# Designing a minibinder against a histidine kinase domain

The target is a signal transduction histidine kinase dimerisation/phosphoacceptor domain-containing protein from Candidatus Colwellbacteria.

Target sequence: MENPGEGQEDHLRVLKHNLKTPLTVVKGYLSFWKNDSNLRFPPKKQKEFVMKALENAEKLEELINTTFEEIMKDYEKKENKVI

Starting binder sequence: LIEEIKITIKYIKLLKKIRNYLKGIAEALKQLIKNSKDKEIVKFAKGLLKAVKMMTKMVNKALKEAKKVLKKLEKMYAAAIASH

Structure prediction before any mutation:
């Protein structure tokens, strides 16, 4: 049987990229709607939904930029020991 | 071996947090779609929700795979201990 952890670092790299691109688009639209005073809907309630979505998207981005990198470094250190 | 188990547990915890934030985004987008009378906003919000659902699917797949890796590592550790 092969090493169970083999390829996990590559999977993290691919997952990070695959999440980051659509997240950037989602954040972009939410930020635009947050700042758009010409929204054609009841602004208070709809703005609350936009702000809540944006808050979650910003926290997700923070995780991608910090904890993802930390875990990739942990895997990188493990592979160096094998070689 | 123990270090690899620790890293995998940390990765699983990260994936669960990502999934929870994605769920929060999806729920807020569903509320926006339900409550907006602007057809353009609803159209784009539906597109964003589809992207968020795709991201959730990727995270769930990664989470399932990481749990399989953890099970295998834990089995290897138990076998090492049992061999005295």
């Amino acid at each position: 049987m092969e090493n169970p952890g083999e390829g996990q670092e590559d999977h993290l790299r691919v997952l990070k990229h695959n999440l980051k691109t659509p997240l950037t688009v989602v954040k972009g639209y939410l930020s635009f709607w947050k700042n758009d005073s010409n929204l054609r809907f009841p602004p208070k309630k709809q703005k609350e939904f936009v702000m809540k979505a944006l808050e979650n998207a910003e926290k997700l981005e923070e995780l991608i930029n910090t904890t993802f990198e930390e875990i990739m470094k942990d895997y990188e250190k493990k592979e160096n020991k094998v070689i | 071996l123990i270090e690899e188990i620790k890293i995998t547990i940390k990765y699983i915890k990260l994936l669960k947090k990502i999934r929870n934030y994605l769920k929060g985004i999806a729920e807020a987008l569903k509320q926006l779609i339900k409550n907006s009378k602007d057809k353009e906003i609803v159209k784009f919000a539906k597109g964003l929700l589809k992207a968020v659902k795709m991201m959730t699917k990727m995270v769930n797949k990664a989470l399932k795979e990481a749990k399989k890796v953890l099970k295998k590592l834990e089995k290897m550790y138990a076998a090492a201990i049992a061999s005295h």

Every structure and binding outcome here comes from computation, not from experiment.

## L15W/A28L/A62G

Problem: Binder Leu15 and Ala62 graze target Leu15, while binder Ala28 sits against target Lys52 and Ala53. How does resizing them compare with the starting design, the first incumbent?

Solution: The variant ranks lower. Trp15 reaches target His11 and Leu15, Leu28 adds target Phe49, and Gly62 makes no stable contact. The binder shifts, and its Leu14 loses target Phe68 and Ile71, so the added bulk may disturb the existing fit.

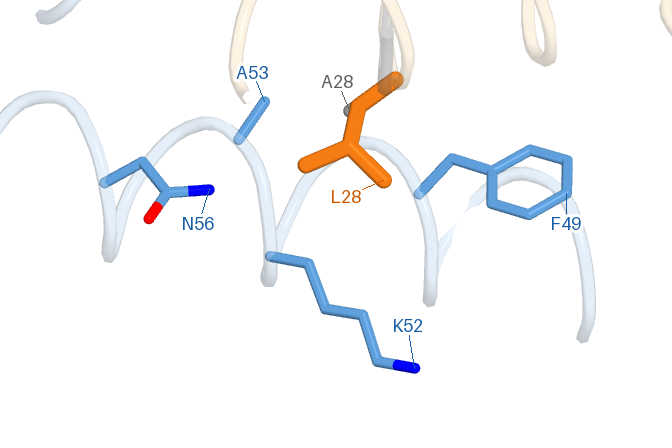
A28L beside target Phe49, Lys52, Ala53 and Asn56, with the old side chain gray, the new one orange and target residues blue. Only one of the repeated predictions is pictured each time, with dashes for its possible hydrogen bonds; a bond that most other predictions lack is treated as absent in the text.

## A45S/V69I

Problem: Binder Ala45 brushes target Trp33, and binder Val69 rests on target Pro4 and Gln8. What do an added hydroxyl and an extra carbon do?

Solution: Predicted affinity increases, and this variant becomes the incumbent. Both positions keep their partners, while binder Thr8 gains a hydrogen bond to target Tyr75 and binder Leu32 meets target Phe49. Isoleucine may fill its space better, but neither mutation is tested alone.

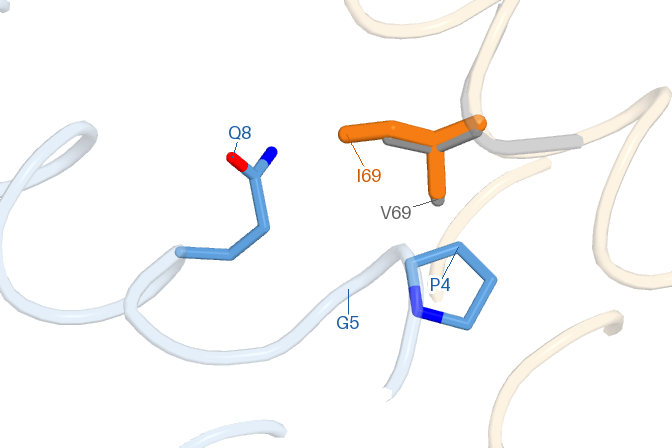
V69I with target Pro4, Gly5 and Gln8.

## I7R/A62S/E65R

Problem: Binder Ile7 lies against target Asp74 and Tyr75, Ala62 skims target Leu15, and Glu65 has no lasting partner. What follows from these polar replacements?

Solution: The ranking is essentially unchanged, so the incumbent stays. Arg7 keeps the same neighbors, Ser62 hydrogen-bonds to target His11, and Arg65 to target Gln8. Losses may offset these gains, including the bond from binder Thr8 to target Tyr75.

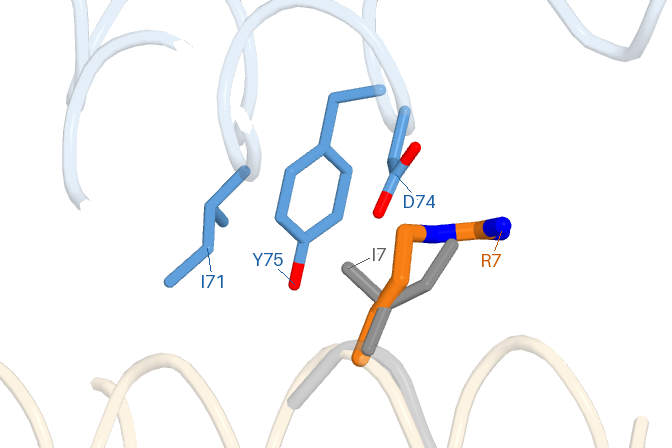
I7R with target Ile71, Asp74 and Tyr75.

## E3H/I7R/Y21R

Problem: Binder Glu3 makes no stable contact, and Ile7 touches target Asp74 and Tyr75. Binder Tyr21 covers target Asn56, Lys59, Leu60 and Leu63. How does a more basic first helix fare?

Solution: It ranks higher, and all three mutations carry forward. His3 hydrogen-bonds to target Asp74, while Arg7 forms a salt bridge with that residue and bonds to its backbone. Arg21 hydrogen-bonds to target Asn56, despite the positive target Lys59 nearby. Removing binder Glu3 may help Arg7 engage the aspartate, since I7R made no such bridge before.

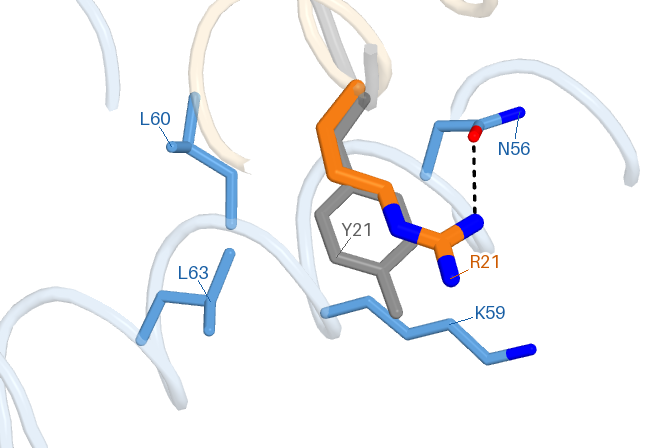
Y21R with target Asn56, Lys59, Leu60 and Leu63.

## R21L/Q31L/M58Y

Problem: Binder Arg21 bonds to target Asn56 beside Lys59, binder Gln31 touches target Phe49, and binder Met58 touches target Asn18. What happens with leucines and a tyrosine?

Solution: Predicted affinity holds level, leaving the incumbent in place. Leu21 gives up the hydrogen bond but removes the charge clash and reaches target Leu63, plausibly an even trade. Leu31 and Tyr58 find no new partners.

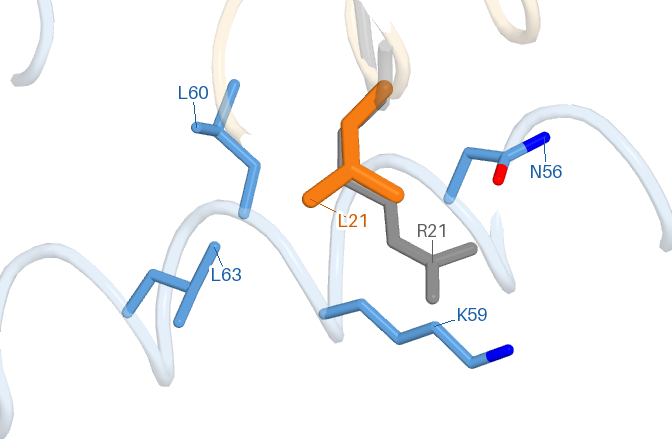
R21L with target Asn56, Lys59, Leu60 and Leu63.

## K10N/A62Y

Problem: Binder Lys10 forms a salt bridge with target Glu70 and leans on Ile71. Binder Ala62 only grazes target Leu15. What comes of shortening one and enlarging the other?

Solution: Predicted affinity decreases sharply, and the variant is dropped. Asn10 loses the bridge and scarcely reaches target Ile71. Tyr62 presses against target His11 and Leu15, while binder Tyr11 loses target Ile71. The new ring may wedge the helices out of position, though the lost charge could also matter.

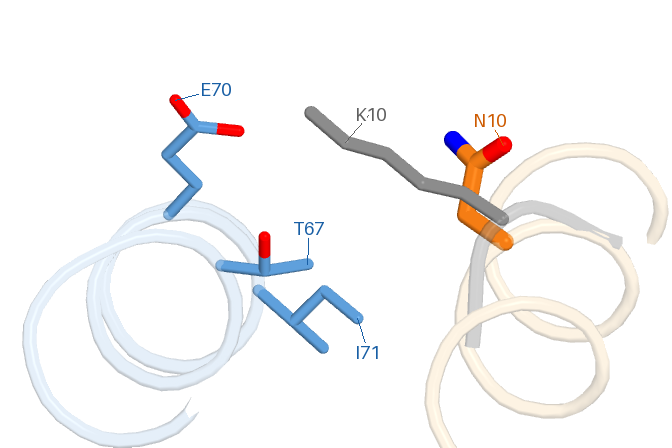
K10N with target Thr67, Glu70 and Ile71.

## I25V/L48M/L73S

Problem: Binder Ile25 contacts target Asn56 and Ala57; binder Leu48 meets target Val26, Tyr29 and Trp33; binder Leu73 covers target Pro4. How sensitive are these spots?

Solution: The variant ranks about even with the incumbent, which remains. Val25 keeps its partners, Met48 extends to target Leu30, and Ser73 nearly lets go of target Pro4. The conservative swaps seem to preserve the packing, and the proline contact may contribute little.

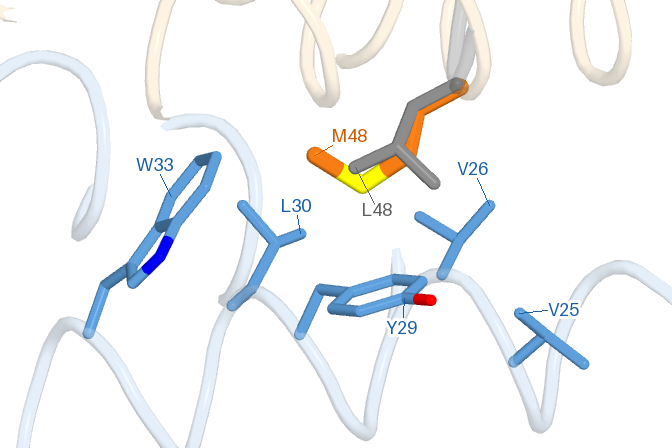
L48M with target Val25, Val26, Tyr29, Leu30 and Trp33.

## R7M/R21Y/M55V

Problem: Binder Arg7 pairs with target Asp74, Arg21 bonds to target Asn56, and Met55 lies across target Leu19, Pro22 and Leu23. What if both arginines go and the methionine shortens?

Solution: This variant ranks far lower and is discarded. No reliable binding arrangement emerges, so contacts cannot explain the result. Earlier incumbents carried Tyr21, which points suspicion toward the lost salt bridge or toward valine, a short residue that suits helices poorly.

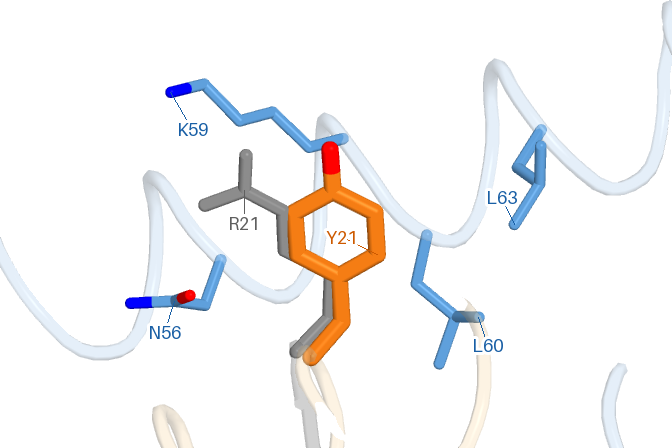
R21Y with target Asn56, Lys59, Leu60 and Leu63.

## S45Y/V59L/I69T

Problem: Binder Ser45 skims target Trp33, Val59 touches target Leu19, and Ile69 rests on target Pro4 and Gln8. How do these changes along the second helix play out?

Solution: Predicted affinity decreases, so the incumbent stands. Tyr45 settles against target Trp33, but binder Ile41 loses that residue and binder Ser36 loses its hydrogen bond to target Gln46. Leu59 keeps its partner, whereas Thr69 hardly reaches its own. Crowding at 45 and thinner packing at 69 are both plausible causes.

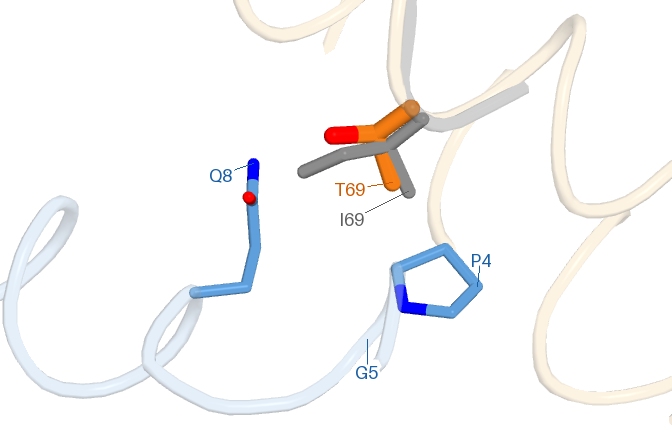
I69T with target Pro4, Gly5 and Gln8.

## Y11V/R21T/M58Y

Problem: Binder Tyr11 touches target Leu12 and Ile71, Arg21 bonds to target Asn56, and Met58 meets target Asn18. What results from two smaller side chains and a new ring?

Solution: The ranking barely moves, and nothing is adopted. Val11 keeps the tyrosine's partners, suggesting that a ring is unnecessary there. Thr21 loses target Asn56 but ends the repulsion with Lys59, and Tyr58 stays on target Asn18.

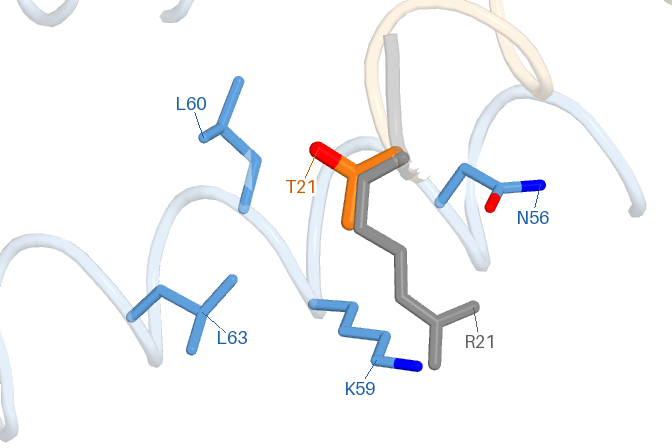
R21T with target Asn56, Lys59, Leu60 and Leu63.

## R21K/K37D/F44P

Problem: Binder Arg21 bonds to target Asn56, the binder's loop residue Lys37 brushes target Gln46, and binder Phe44 lies against target Tyr29 and Trp33. What does this set, including a helical proline, do?

Solution: Predicted affinity stays about the same, and the incumbent is retained. Lys21 loses target Asn56 while remaining near Lys59, and Asp37 has no stable partner. Pro44 still touches the target's aromatic pair. Proline usually strains helices, and the contacts do not explain its tolerance here.

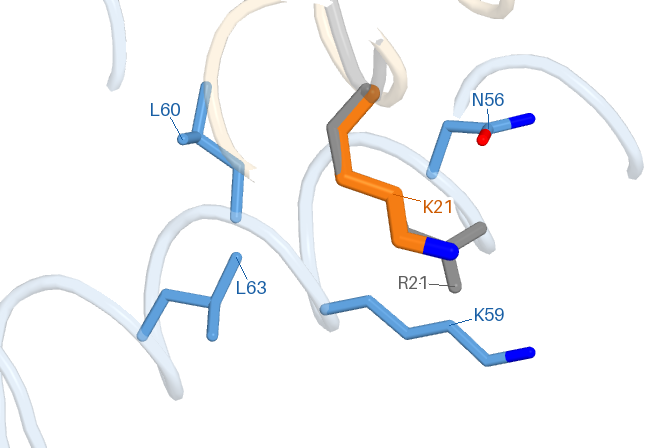
R21K with target Asn56, Lys59, Leu60 and Leu63.

## K10R/R21S/L48I

Problem: Binder Lys10 pairs with target Glu70; binder Arg21 spans target Asn56, Lys59 and Leu60; binder Leu48 meets target Val26, Tyr29 and Trp33. How do two conservative swaps and a serine compare?

Solution: They rank lower and are set aside. Arg10 and Ile48 preserve their contacts, but Ser21 touches only target Leu60, and binder Arg7 loses target Ile71. Serine may be too small to cover this patch, although the other mutations could share responsibility.

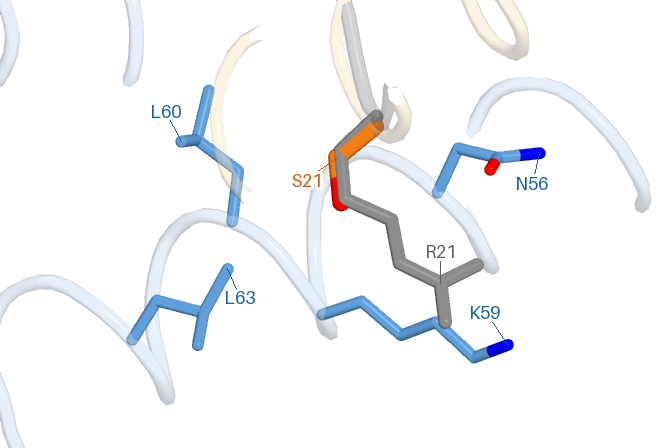
R21S with target Asn56, Lys59, Leu60 and Leu63.

## A62F/I69T

Problem: Binder Ala62 lightly touches target Leu15, and binder Ile69 sits on target Pro4 and Gln8. What is the effect of phenylalanine and threonine here?

Solution: A large decrease in predicted affinity leaves the incumbent in place. Phe62 contacts target His11, Val14 and Leu15, while Thr69 retains only target Pro4. Binder Tyr11 and Leu14 both lose target Ile71. The resemblance to the A62Y variant suggests that a ring at 62 displaces packing elsewhere, though I69T may add to the cost.

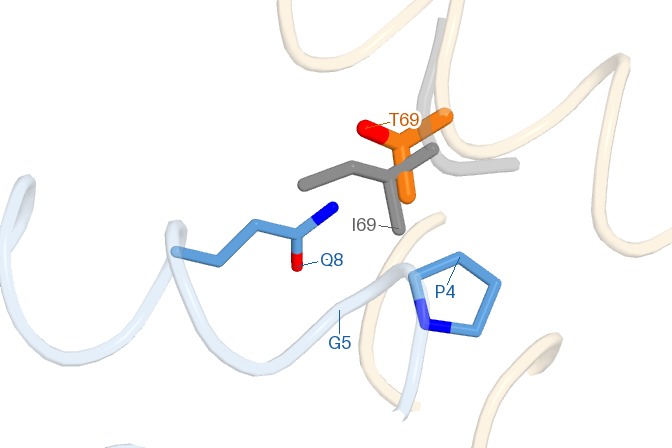
I69T with target Pro4, Gly5 and Gln8.

## Y11I/A62S/E65R

Problem: Binder Tyr11 contacts target Leu12 and Ile71, Ala62 grazes target Leu15, and Glu65 lacks a stable partner. How does the Ser62/Arg65 pair fare alongside isoleucine?

Solution: The variant ranks higher and takes over as incumbent. Ile11 keeps the same partners, Ser62 hydrogen-bonds to target His11, and Arg65 bonds to target Gln8 and the backbone of Glu6. These gains may outweigh binder Lys10 losing target Glu70 and Ile71. The pair brought no net gain earlier, so its value probably depends on Ile11 or the other intervening changes.

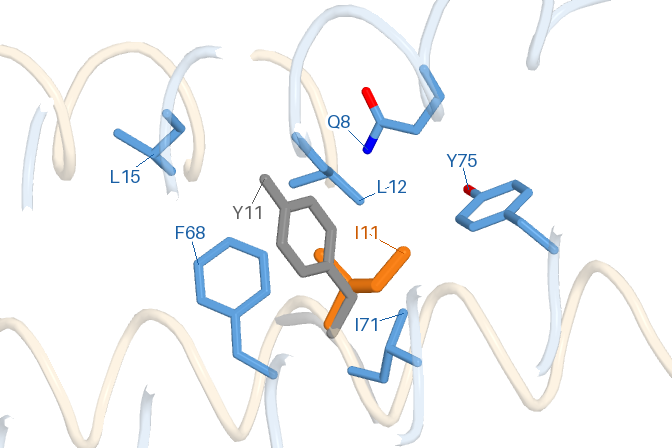
Y11I with target Gln8, Leu12, Leu15, Phe68, Ile71 and Tyr75.

## Q31E/F44V

Problem: Binder Gln31 touches target Phe49, and binder Phe44 meets target Tyr29 and Trp33. What do a negative charge and a smaller nonpolar group change?

Solution: Predicted affinity is effectively unchanged, so the incumbent continues. Glu31 and Val44 keep the same neighbors. As the proline variant also suggests, position 44 seems not to need an aromatic ring.

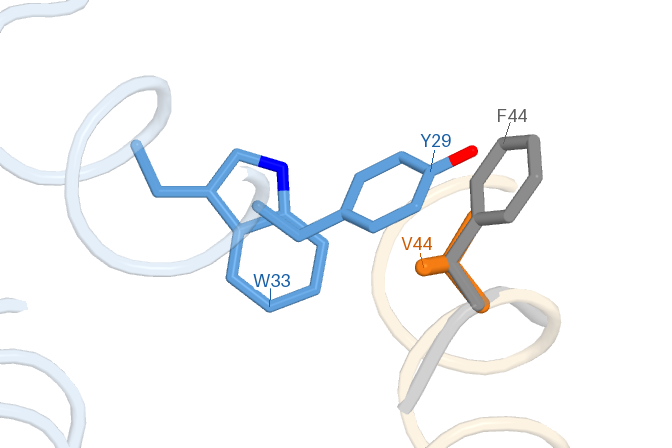
F44V with target Tyr29 and Trp33.

## N35T/K72Q

Problem: Binder Asn35 rests on target Phe49, and binder Lys72 on target Pro4. How do threonine and glutamine compare?

Solution: The variant ranks about level, and neither mutation is kept. Both contacts persist, probably because they depend little on the particular polar group.

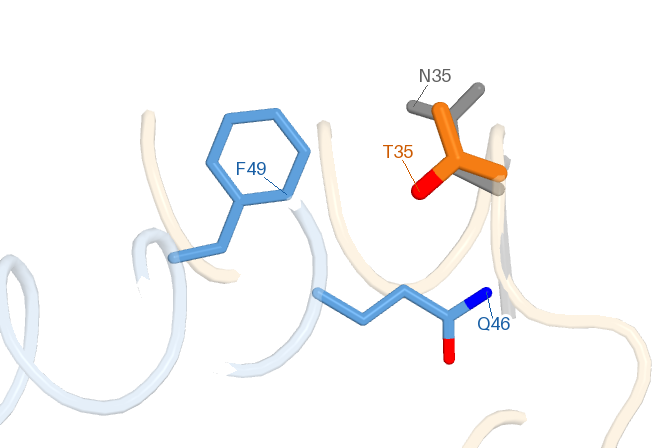
N35T with target Gln46 and Phe49.

## The resulting design

The best design carries E3H/I7R/Y11I/Y21R/A45S/A62S/E65R/V69I. It ranks far higher than the start, with a confidently predicted interface.

Final binder sequence: LIHEIKRTIKIIKLLKKIRNRLKGIAEALKQLIKNSKDKEIVKFSKGLLKAVKMMTKMVNKSLKRAKKILKKLEKMYAAAIASH

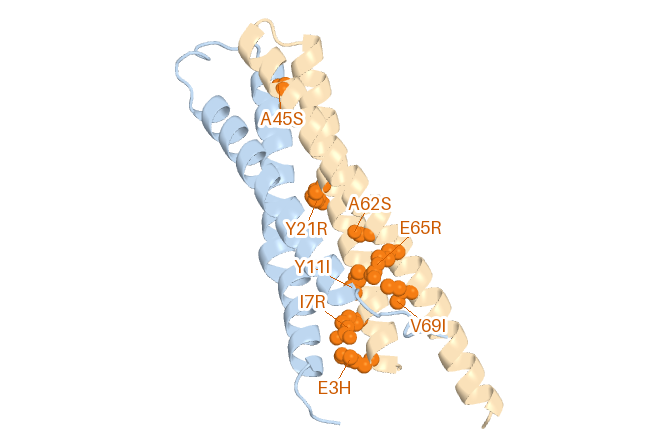
The final complex, with the target pale blue, the binder pale orange and side chains that differ from the start as orange spheres.

## What this target wants

The predictions favor a nonpolar core along both binder helices. Binder Ile11, Leu14, Ile18 and Leu22 cover the target's Leu12, Leu19, Leu60, Leu63, Phe68 and Ile71. Binder Leu48, Met55 and Val59 meet the target face running from Leu19 to Trp33. Several of these positions are never varied, so their importance is inferred from contacts.

Around that core, the favored designs place histidine at binder position 3 and arginine at 7 against target Asp74. They also put a small hydrogen-bonding residue at 62 beside target His11, arginine at 65 near target Gln8, and isoleucine at 69 on target Pro4. Binder position 21 accepts varied side chains that reach target Lys59 and Leu60, and positions 31, 44 and 58 appear permissive.

The predictions argue most consistently against aromatic rings at binder position 62 and threonine at 69. Serine at 21, added bulk at 15, 28 or 45, and losing Arg7 together with Met55 also call for caution, though all of this evidence comes from combined mutations. A new contact is worth little if it displaces existing packing.